The target is a bacterial RibD C-terminal domain protein.

Target sequence: MKVILVAALSADGLLARDGDDFSMDWTSPEDVKLFVRVTKEAGVIIMGSRTFATTIAAGRRLPGRKMVVYTSKEHIEHERADATEFTSDAPAVVLERLAQEGYKSVALCGGAAVYDMFLQAGLVDEVYISVEPVLFGTGMTLARSGLDIRLKLLETEQLNENTCMMHYEVQR

Starting minibinder: MKKEKIKELEESFERNADKLLELYELIKKNEGDEYNEDLQDLLVDAAKLTIAKFFKEYEEIKKEQ

A model of the two together, with the target as the first chain:
Amino acid sequence: MKVILVAALSADGLLARDGDDFSMDWTSPEDVKLFVRVTKEAGVIIMGSRTFATTIAAGRRLPGRKMVVYTSKEHIEHERADATEFTSDAPAVVLERLAQEGYKSVALCGGAAVYDMFLQAGLVDEVYISVEPVLFGTGMTLARSGLDIRLKLLETEQLNENTCMMHYEVQR
Amino acid sequence: MKKEKIKELEESFERNADKLLELYELIKKNEGDEYNEDLQDLLVDAAKLTIAKFFKEYEEIKKEQ
């Protein structure tokens, strides 16, 4: 099972401003296209319940993707209930279940708690980071203290005049 | 206070609408692109979410006062 983290960051490396869980009003449409590309290739989207409820990039109705939403409560009424799983299981348990269902890879699409949970478990294999042309100064970080994860650059792409993407492999 | 919260909600809606327009322009600029059907589906879903969020928040502000 290949686990791919995809995130948009400010130029100073933040997922969001202080007190703001949503990243859509400062991200570019080319970042949305990156999200669409990565999730289509993966076939499964894993995200937190806040991301699922509140962001354009949530992809709730994107065809051809299975959705896995981390929550302590289940939301039953969704248009894609048969393609959406709500869970509180440990990351390794979720990935094993998805592998048994025949999936080969998953895309982690946020928020910060979901990213941190999979990073702390040592389960992330690849990272896509887009860097948007904004500085927040303070805000929500991608990773928590206690991580020392080494990355190998596989590819970089200029997505538009002001936004660049880096694609990394996690080194073990 | 209520008027200020409604103004903030309207400004948030305008920012989200601007993002939808930027996505629409990208789709038009890249006609024939492999991902355009997915982007179009996302645009429709995002537009519905944006509208639903506006009405939900408006009702919440209305109930506070």
């Amino acid at each position: 099972m290949k686990v791919i983290l995809v995130a948009a960051l400010s130029a100073d490396g933040l997922l969001a401003r202080d007190g703001d869980d949503f990243s859509m009003d400062w991200t570019s449409p080319e970042d949305v296209k990156l999200f669409v590309r990565v999730t289509k290739e993966a076939g499964v989207i894993i995200m937190g319940s806040r991301t699922f409820a509140t962001t354009i990039a949530a992809g709730r109705r994107l065809p051809g993707r299975k959705m896995v939403v981390y929550t302590s409560k289940e939301h039953i009424e969704h248009e894609r209930a048969d393609a959406t799983e709500f869970t509180s299981d440990a990351p390794a348990v979720v990935l094993e279940r998805l592998a048994q269902e025949g999936y080969k890879s998953v895309a982690l699409c946020g928020g910060a708690a979901v990213y941190d949970m999979f990073l702390q478990a040592g389960l992330v294999d690849e990272v896509y980071i887009s860097v948007e042309p904004v500085l927040f100064g303070t805000g929500m970080t991608l990773a928590r203290s206690g991580l020392d994860i080494r990355l190998k650059l596989l590819e970089t792409e200029q997505l538009n005049e002001n936004t660049c993407m880096m694609h990394y492999e996690v080194q073990r | 206070m209520k008027k200020e919260k409604i103004k903030e909600l309207e400004e948030s809606f305008e920012r989200n609408a601007d993002k939808l327009l930027e996505l629409y322009e990208l789709i038009k600029k890249n006609e024939g692109d492999e991902y355009n059907e997915d982007l179009q589906d996302l645009l429709v879903d995002a537009a519905k979410l944006t509208i639903a969020k506006f009405f939900k928040e408006y009702e919440e502000i209305k109930k506070e006062q």

Every structure and every change in binding described here is predicted by computation, not measured.

In round one, the binder is altered by glutamate 34 to glutamine and aspartate 38 to tyrosine. Its predicted grip on the target is greatly loosened. In the template, the best design so far, Asp38 forms salt bridges with the target's Lys40 and Arg65, while the loop residue Glu34 only grazes that lysine. The variant has no reliable bound structure. Removing acids beside basic residues is a plausible cause, and the starting design remains the template.

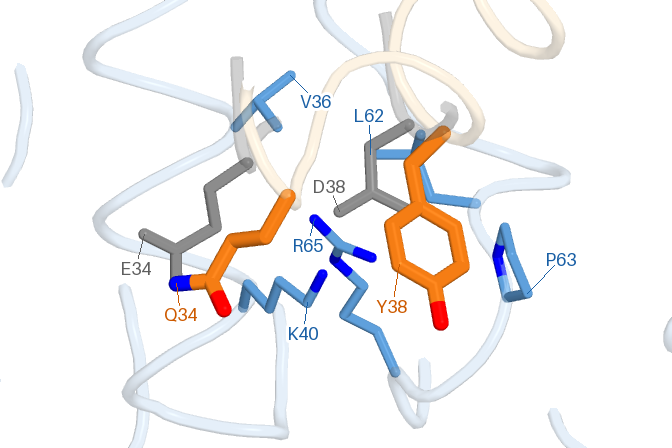
Aspartate 38 to tyrosine and glutamate 34 to glutamine, overlaid on the earlier pose near target Lys40 and Arg65, with old side chains gray, new ones orange and target residues blue. Throughout, dashed lines are the polar contacts of just the one model drawn; the description keeps to bonds found in a majority of the models.

If leucine 39 to methionine and leucine 49 to isoleucine are introduced, binding is expected to stay about the same. Met39 keeps the leucine's contacts with the target's Lys33 and Val36 but loses Val32, and position 49 shifts from target Arg60 to Thr55 and Ala58. Both swaps preserve hydrophobic character, which may be why they are tolerated. Neither is carried forward.

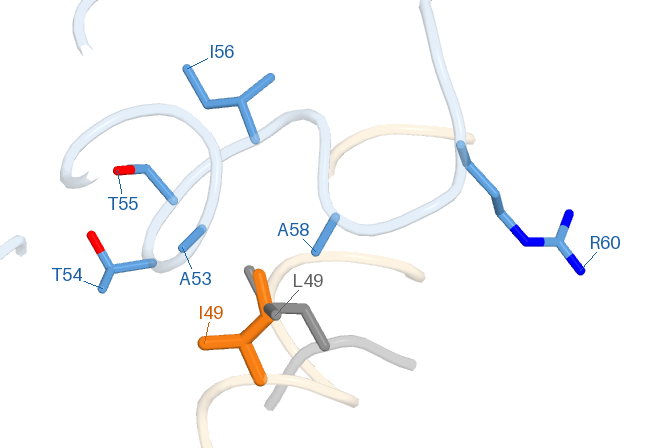
Leucine 49 to isoleucine, with target Thr55, Ala58 and Arg60.

Round three compares leucine 23 to phenylalanine and leucine 49 to histidine with the template, and the computed outcome is strongly negative for binding. On the first helix, Leu23 rests against the target's Pro29 and Val32; on the second, Leu49 lies along target Arg60. With rings at both positions, the binder cannot be placed with confidence. Either swap could be responsible, and both are dropped.

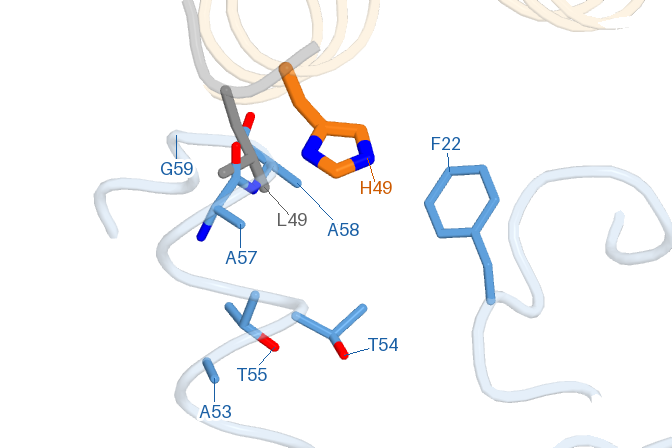
Leucine 49 to histidine, near target Phe22, Thr55 and Ala58.

After arginine 15 to isoleucine and leucine 20 to valine, the predicted affinity is far lower. The binder's Arg15 pairs with the target's Asp25, a salt bridge that isoleucine cannot make. Leu20 has no steady contact with the target, though it could help support its own helix. No dependable complex emerges, and the lost charge pair is the more obvious suspect.

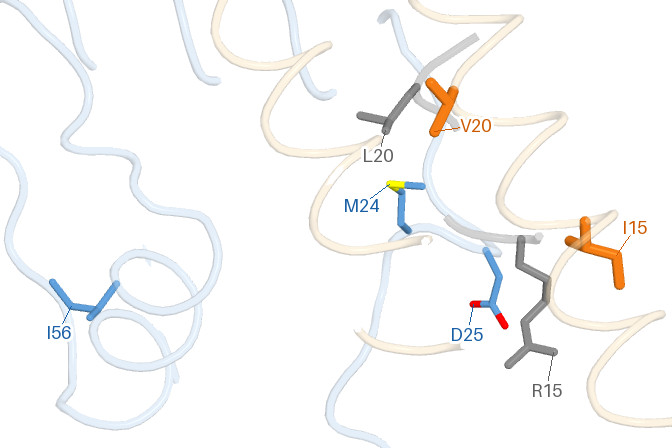
Arginine 15 to isoleucine and leucine 20 to valine, with target Met24, Asp25 and Ile56.

Round five alters the binder by glutamate 22 to glycine and leucine 26 to threonine. Its modelled hold on the target becomes much weaker. Both original side chains lean on the target's Pro29 from successive turns of the first helix. Their replacements offer less surface and are poorer helix formers, which could explain why the binding mode becomes uncertain.

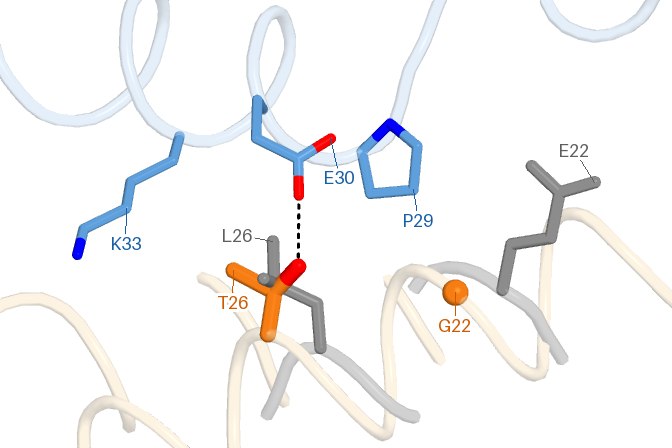
Leucine 26 to threonine and glutamate 22 to glycine, beside target Pro29, Glu30 and Lys33.

With glutamate 34 to lysine and aspartate 38 to serine, binding is predicted to weaken sharply. Serine cannot replace the binder's salt bridges to target Lys40 and Arg65, and the new lysine brings positive charge toward that basic patch. No trustworthy pose is found. As in round one, the pattern suggests a need for negative charge here, without separating the two acids.

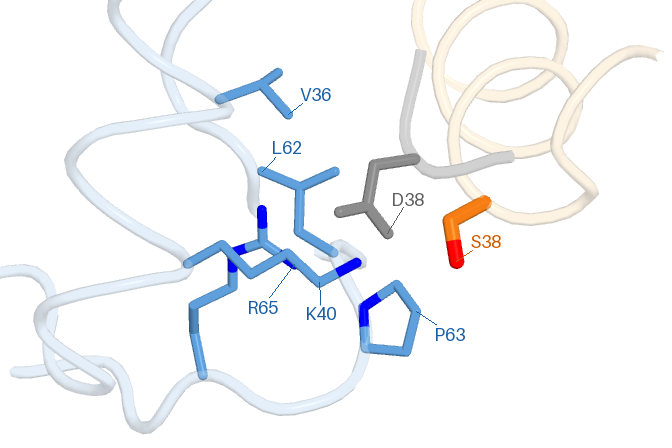
Aspartate 38 to serine, overlaid on the earlier pose near target Val36, Lys40 and Arg65.

Set against the template, glutamate 22 to leucine and aspartate 45 to glutamine give a computed outcome that is very unfavorable for binding. The template's Glu22 touches target Pro29, and its Asp45 forms a salt bridge with target Arg61. Leucine might seem a natural partner for proline, yet the variant finds no convincing placement. Glutamine also gives up a charge, so the cause stays open.

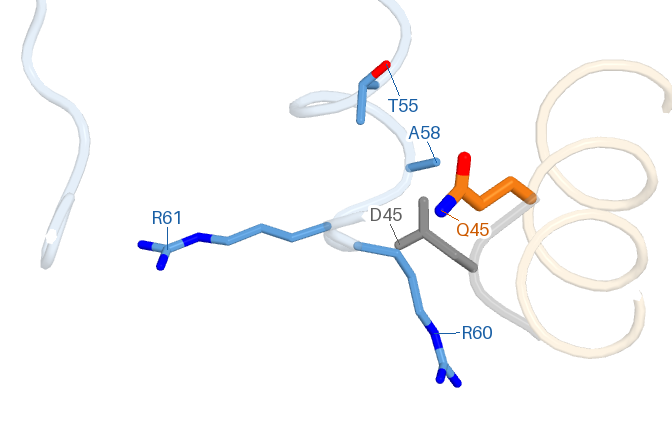
Aspartate 45 to glutamine, with target Ala58, Arg60 and Arg61.

Following leucine 23 to valine and leucine 49 to alanine, the expected affinity is lower. Val23 only brushes the target's Pro29 and no longer reaches Val32, while Ala49 trades target Arg60 for a faint contact with Ile56. The binder's Arg15 also loses its bridge to target Asp25, and its Lys19 leaves target Trp26. The shorter side chains apparently fill the interface less well, and the template stands.

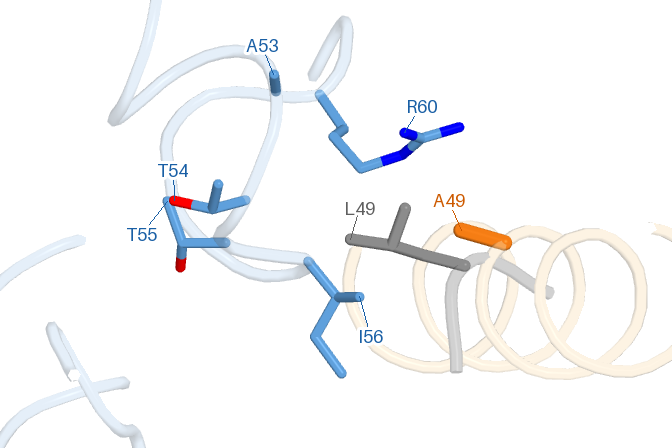
Leucine 49 to alanine, near target Thr55, Ile56 and Arg60.

In round nine the binder receives tyrosine 35 to threonine and alanine 46 to valine. Its predicted grip slackens greatly. Tyr35 had spread across the target's Val36, Arg37 and Lys40, and Ala46 had sat against target Ile56. The new complex is too uncertain to interpret. Threonine may cover too little or valine may crowd a close approach, and both branch near the backbone, which helices disfavor.

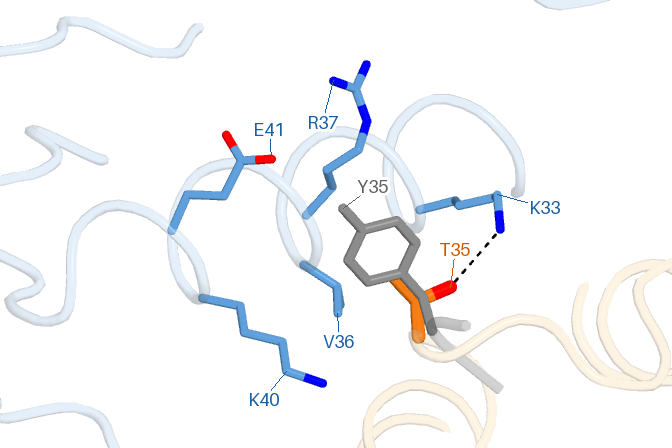
Tyrosine 35 to threonine, with target Val36, Arg37 and Lys40.

If asparagine 16 to serine and leucine 26 to methionine are introduced, binding is expected to improve. Ser16 settles against the target's Met24 and Asp25, where asparagine had no lasting contact. Met26 keeps target Pro29 and extends to Glu30 and Lys33, as its long, flexible chain allows. Nearby, the binder's Ser12 gains a hydrogen bond to target Asp25, while its Lys19 exchanges a hydrogen bond to the backbone of target Thr27 for side-chain packing. Broader contact along the first helix seems to outweigh a new approach of like charges, binder Arg15 and target Arg17. The swaps share the credit and both enter the template.

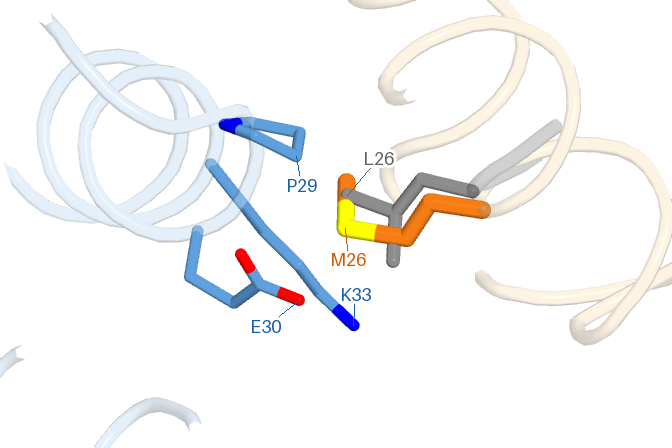
Leucine 26 to methionine, beside target Pro29, Glu30 and Lys33.

Relative to this new template, aspartate 45 to valine and threonine 50 to valine give a flat computed outcome for binding. Asp45 now lies against the target's Ala58 and Arg60, and valine keeps only the alanine contact. Val50 meets target Phe22 and Met24 more fully than threonine did, but the binder's Leu39 and Leu49 lose target Val36 and Thr55, respectively. Gains and losses appear to cancel, and neither swap is kept.

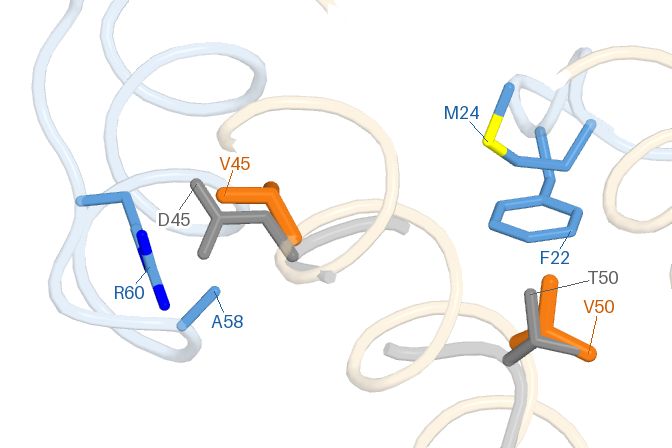
Aspartate 45 to valine and threonine 50 to valine, with target Phe22, Met24, Ala58 and Arg60.

After leucine 39 to phenylalanine and leucine 49 to asparagine, the modelled affinity falls steeply. The template's Leu39 nestles among target Val32, Lys33 and Val36, and its Leu49 now touches target Phe22 and Thr55. The variant lacks a credible pose. A rigid ring may fit poorly at 39, and a polar amide may be a poor partner for the target's phenylalanine.

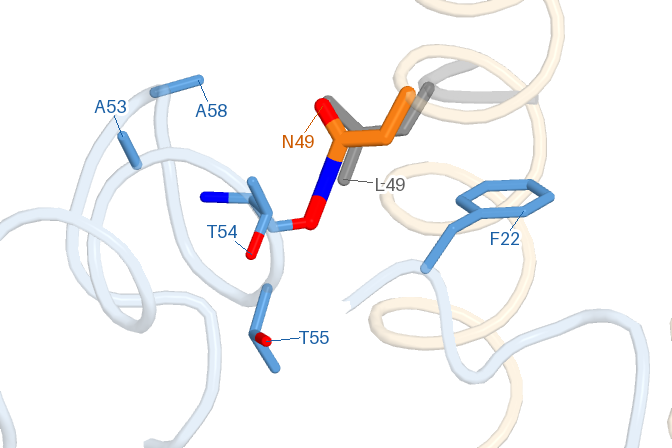
Leucine 49 to asparagine, near target Phe22, Thr55 and Ala58.

Round thirteen changes the binder by glutamate 22 to threonine and leucine 23 to phenylalanine. Its computed hold on the target is greatly reduced. Both template residues touch target Pro29, and their replacements yield no reliable arrangement. Glycine, leucine and threonine at 22 have now all accompanied large predicted losses. That hints that the glutamate matters, although it never changes alone.

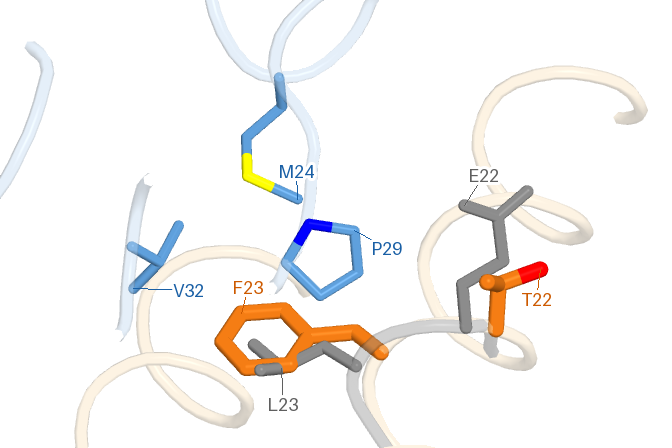
Leucine 23 to phenylalanine and glutamate 22 to threonine, with target Met24, Pro29 and Val32.

Introducing leucine 39 to phenylalanine and leucine 42 to arginine is expected to weaken binding severely. The binder's Leu42 sits beside Leu39 in a hydrophobic patch, touching the target's Phe35, Val36 and Leu62. Burying an arginine there would be costly, which may explain the absence of a well-defined complex. Phe39, however, also appeared in the large predicted loss of round twelve.

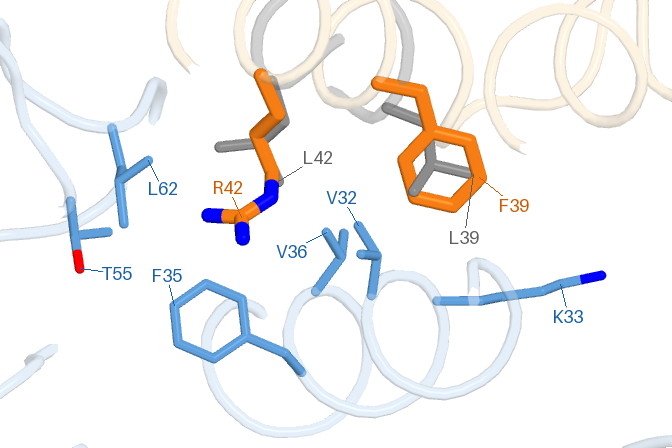
Leucine 42 to arginine and leucine 39 to phenylalanine, among target Val32, Phe35, Val36 and Leu62.

For serine 12 to histidine and tyrosine 35 to aspartate, the computed outcome against the template is neutral for binding. His12 preserves the hydrogen bond to target Asp25 and adds contact with target Phe22. Asp35 still touches target Val36 and exchanges the ring's broad coverage for salt bridges to target Lys33 and Lys40. The binder's Lys53 also pairs with target Asp21. Charge pairing can apparently stand in for the tyrosine in this setting, but the template is unchanged.

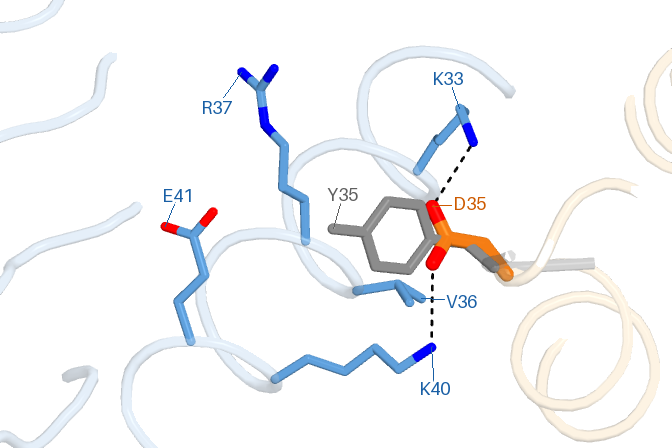
Tyrosine 35 to aspartate, with target Lys33, Val36 and Lys40.

After valine 44 to tryptophan and lysine 53 to methionine, the predicted affinity is much lower. In the template, Val44 just skims the target's Arg60 and Lys53 rests on target Phe22. The variant cannot be positioned reliably. These modest contacts do not explain so large an effect.

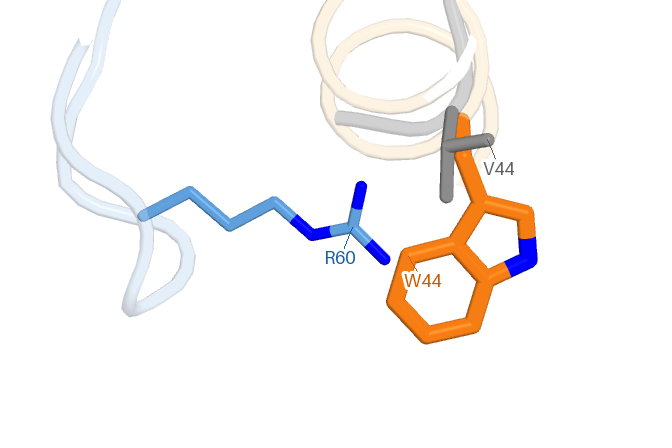
Valine 44 to tryptophan, overlaid on the earlier pose beside target Arg60.

In round seventeen the binder is altered by lysine 19 to methionine and phenylalanine 54 to arginine. Its expected grip is far looser. Lys19 runs along the target loop of Met24, Asp25, Trp26 and Thr27, whereas Phe54 makes no stable target contact. No secure binding mode results. Methionine lacks the charged tip that may suit this loop, though removing the phenylalanine could instead disturb the binder's fold.

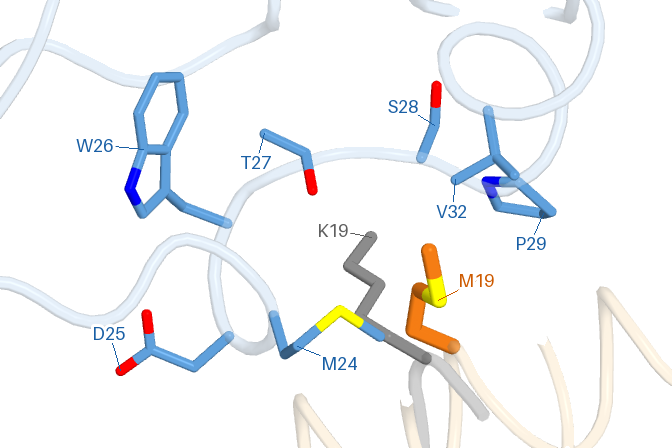
Lysine 19 to methionine, along target Met24, Asp25, Trp26 and Thr27.

If leucine 23 to tryptophan and aspartate 45 to glutamate are introduced, predicted binding stays about level. Trp23 reaches beyond the target's Pro29 to Met24 and Val32, while Glu45 makes only glancing contact with target Ala58, Arg60 and Arg61. The binder's Lys19 and Leu39 lose target Asp25 and Val36, respectively. Since tryptophan fits, bulk alone is unlikely to explain the earlier results with Phe23. Neither swap is retained.

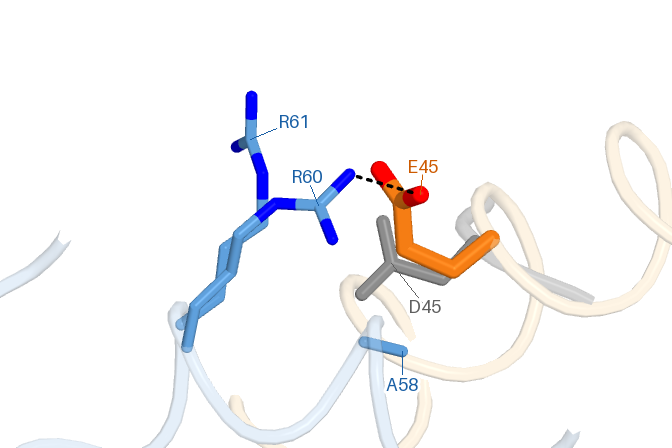
Aspartate 45 to glutamate, near target Ala58, Arg60 and Arg61.

Compared with the template, aspartate 41 to phenylalanine and alanine 46 to glycine give a computed outcome that is positive for binding. Position 41 gives up a salt bridge to the target's Arg60, but Phe41 lies across target Arg60, Arg61, Leu62 and Pro63 and makes a backbone hydrogen bond with Arg60. Gly46 retains only a trace of alanine's contact with target Met24. Meanwhile the binder's Leu42 reaches target Val32, its Lys48 meets target Ala57, and its Asp45 hydrogen bonds to that alanine's backbone. The ring probably supplies useful surface, and glycine may let the helix settle closer, but their contributions cannot be separated. Both are adopted.

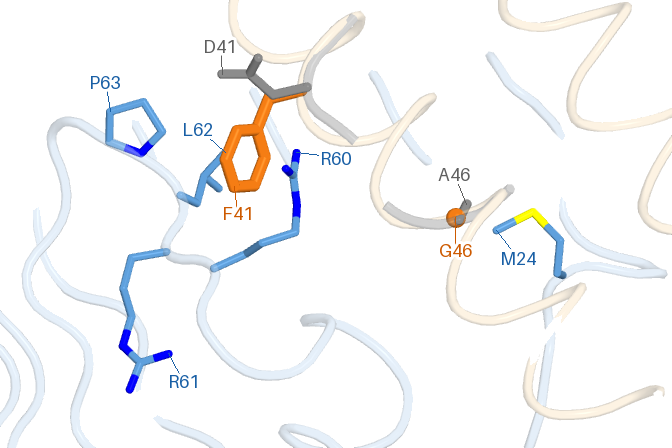
Aspartate 41 to phenylalanine and alanine 46 to glycine, with target Met24, Arg60, Arg61, Leu62 and Pro63.

This is the best design overall, carrying Ser16, Met26, Phe41 and Gly46. It is predicted to bind far better than the starting design, with a confidently modelled interface.

Final sequence: MKKEKIKELEESFERSADKLLELYEMIKKNEGDEYNEDLQFLLVDGAKLTIAKFFKEYEEIKKEQ

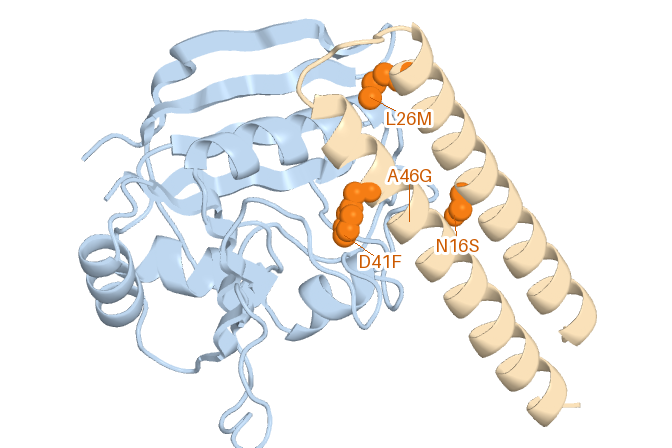
The whole final complex, with the target pale blue, the binder pale orange and side chains that differ from the start as orange spheres.

The predictions favor a binder that covers this target's nonpolar surfaces and pairs with the charges around them, though paired swaps make each individual preference an inference. On the first helix, they favor Ser12, Arg15, a small Ser16 and Lys19 against the target loop around Asp25. Target Pro29 is best met by Glu22, a substantial hydrophobic residue at 23, and the long reach of Met26.

On the second helix, they favor aliphatic side chains at 39 and 42 against the target's Val32, Phe35, Val36 and Leu62, and leucine or isoleucine at 49 near target Thr55. Acids suit the basic rim, with binder Asp33 facing target Lys33 and binder Asp38 facing target Lys40 and Arg65. An aromatic ring at 41 covers the target loop from Arg60 to Pro63, accompanied by a very small residue at 46. Position 35 accepts tyrosine or aspartate, and 45 tolerates valine or glutamate in place of aspartate.

The predictions argue against removing the acids at 34 and 38 together, replacing Arg15, Lys19 or Glu22, putting charge at 42, or making 49 small or polar. Phenylalanine at 23 or 39 and tryptophan at 44 also appear only in variants predicted to bind much more weakly, so added bulk is favored only where the target offers a surface to receive it.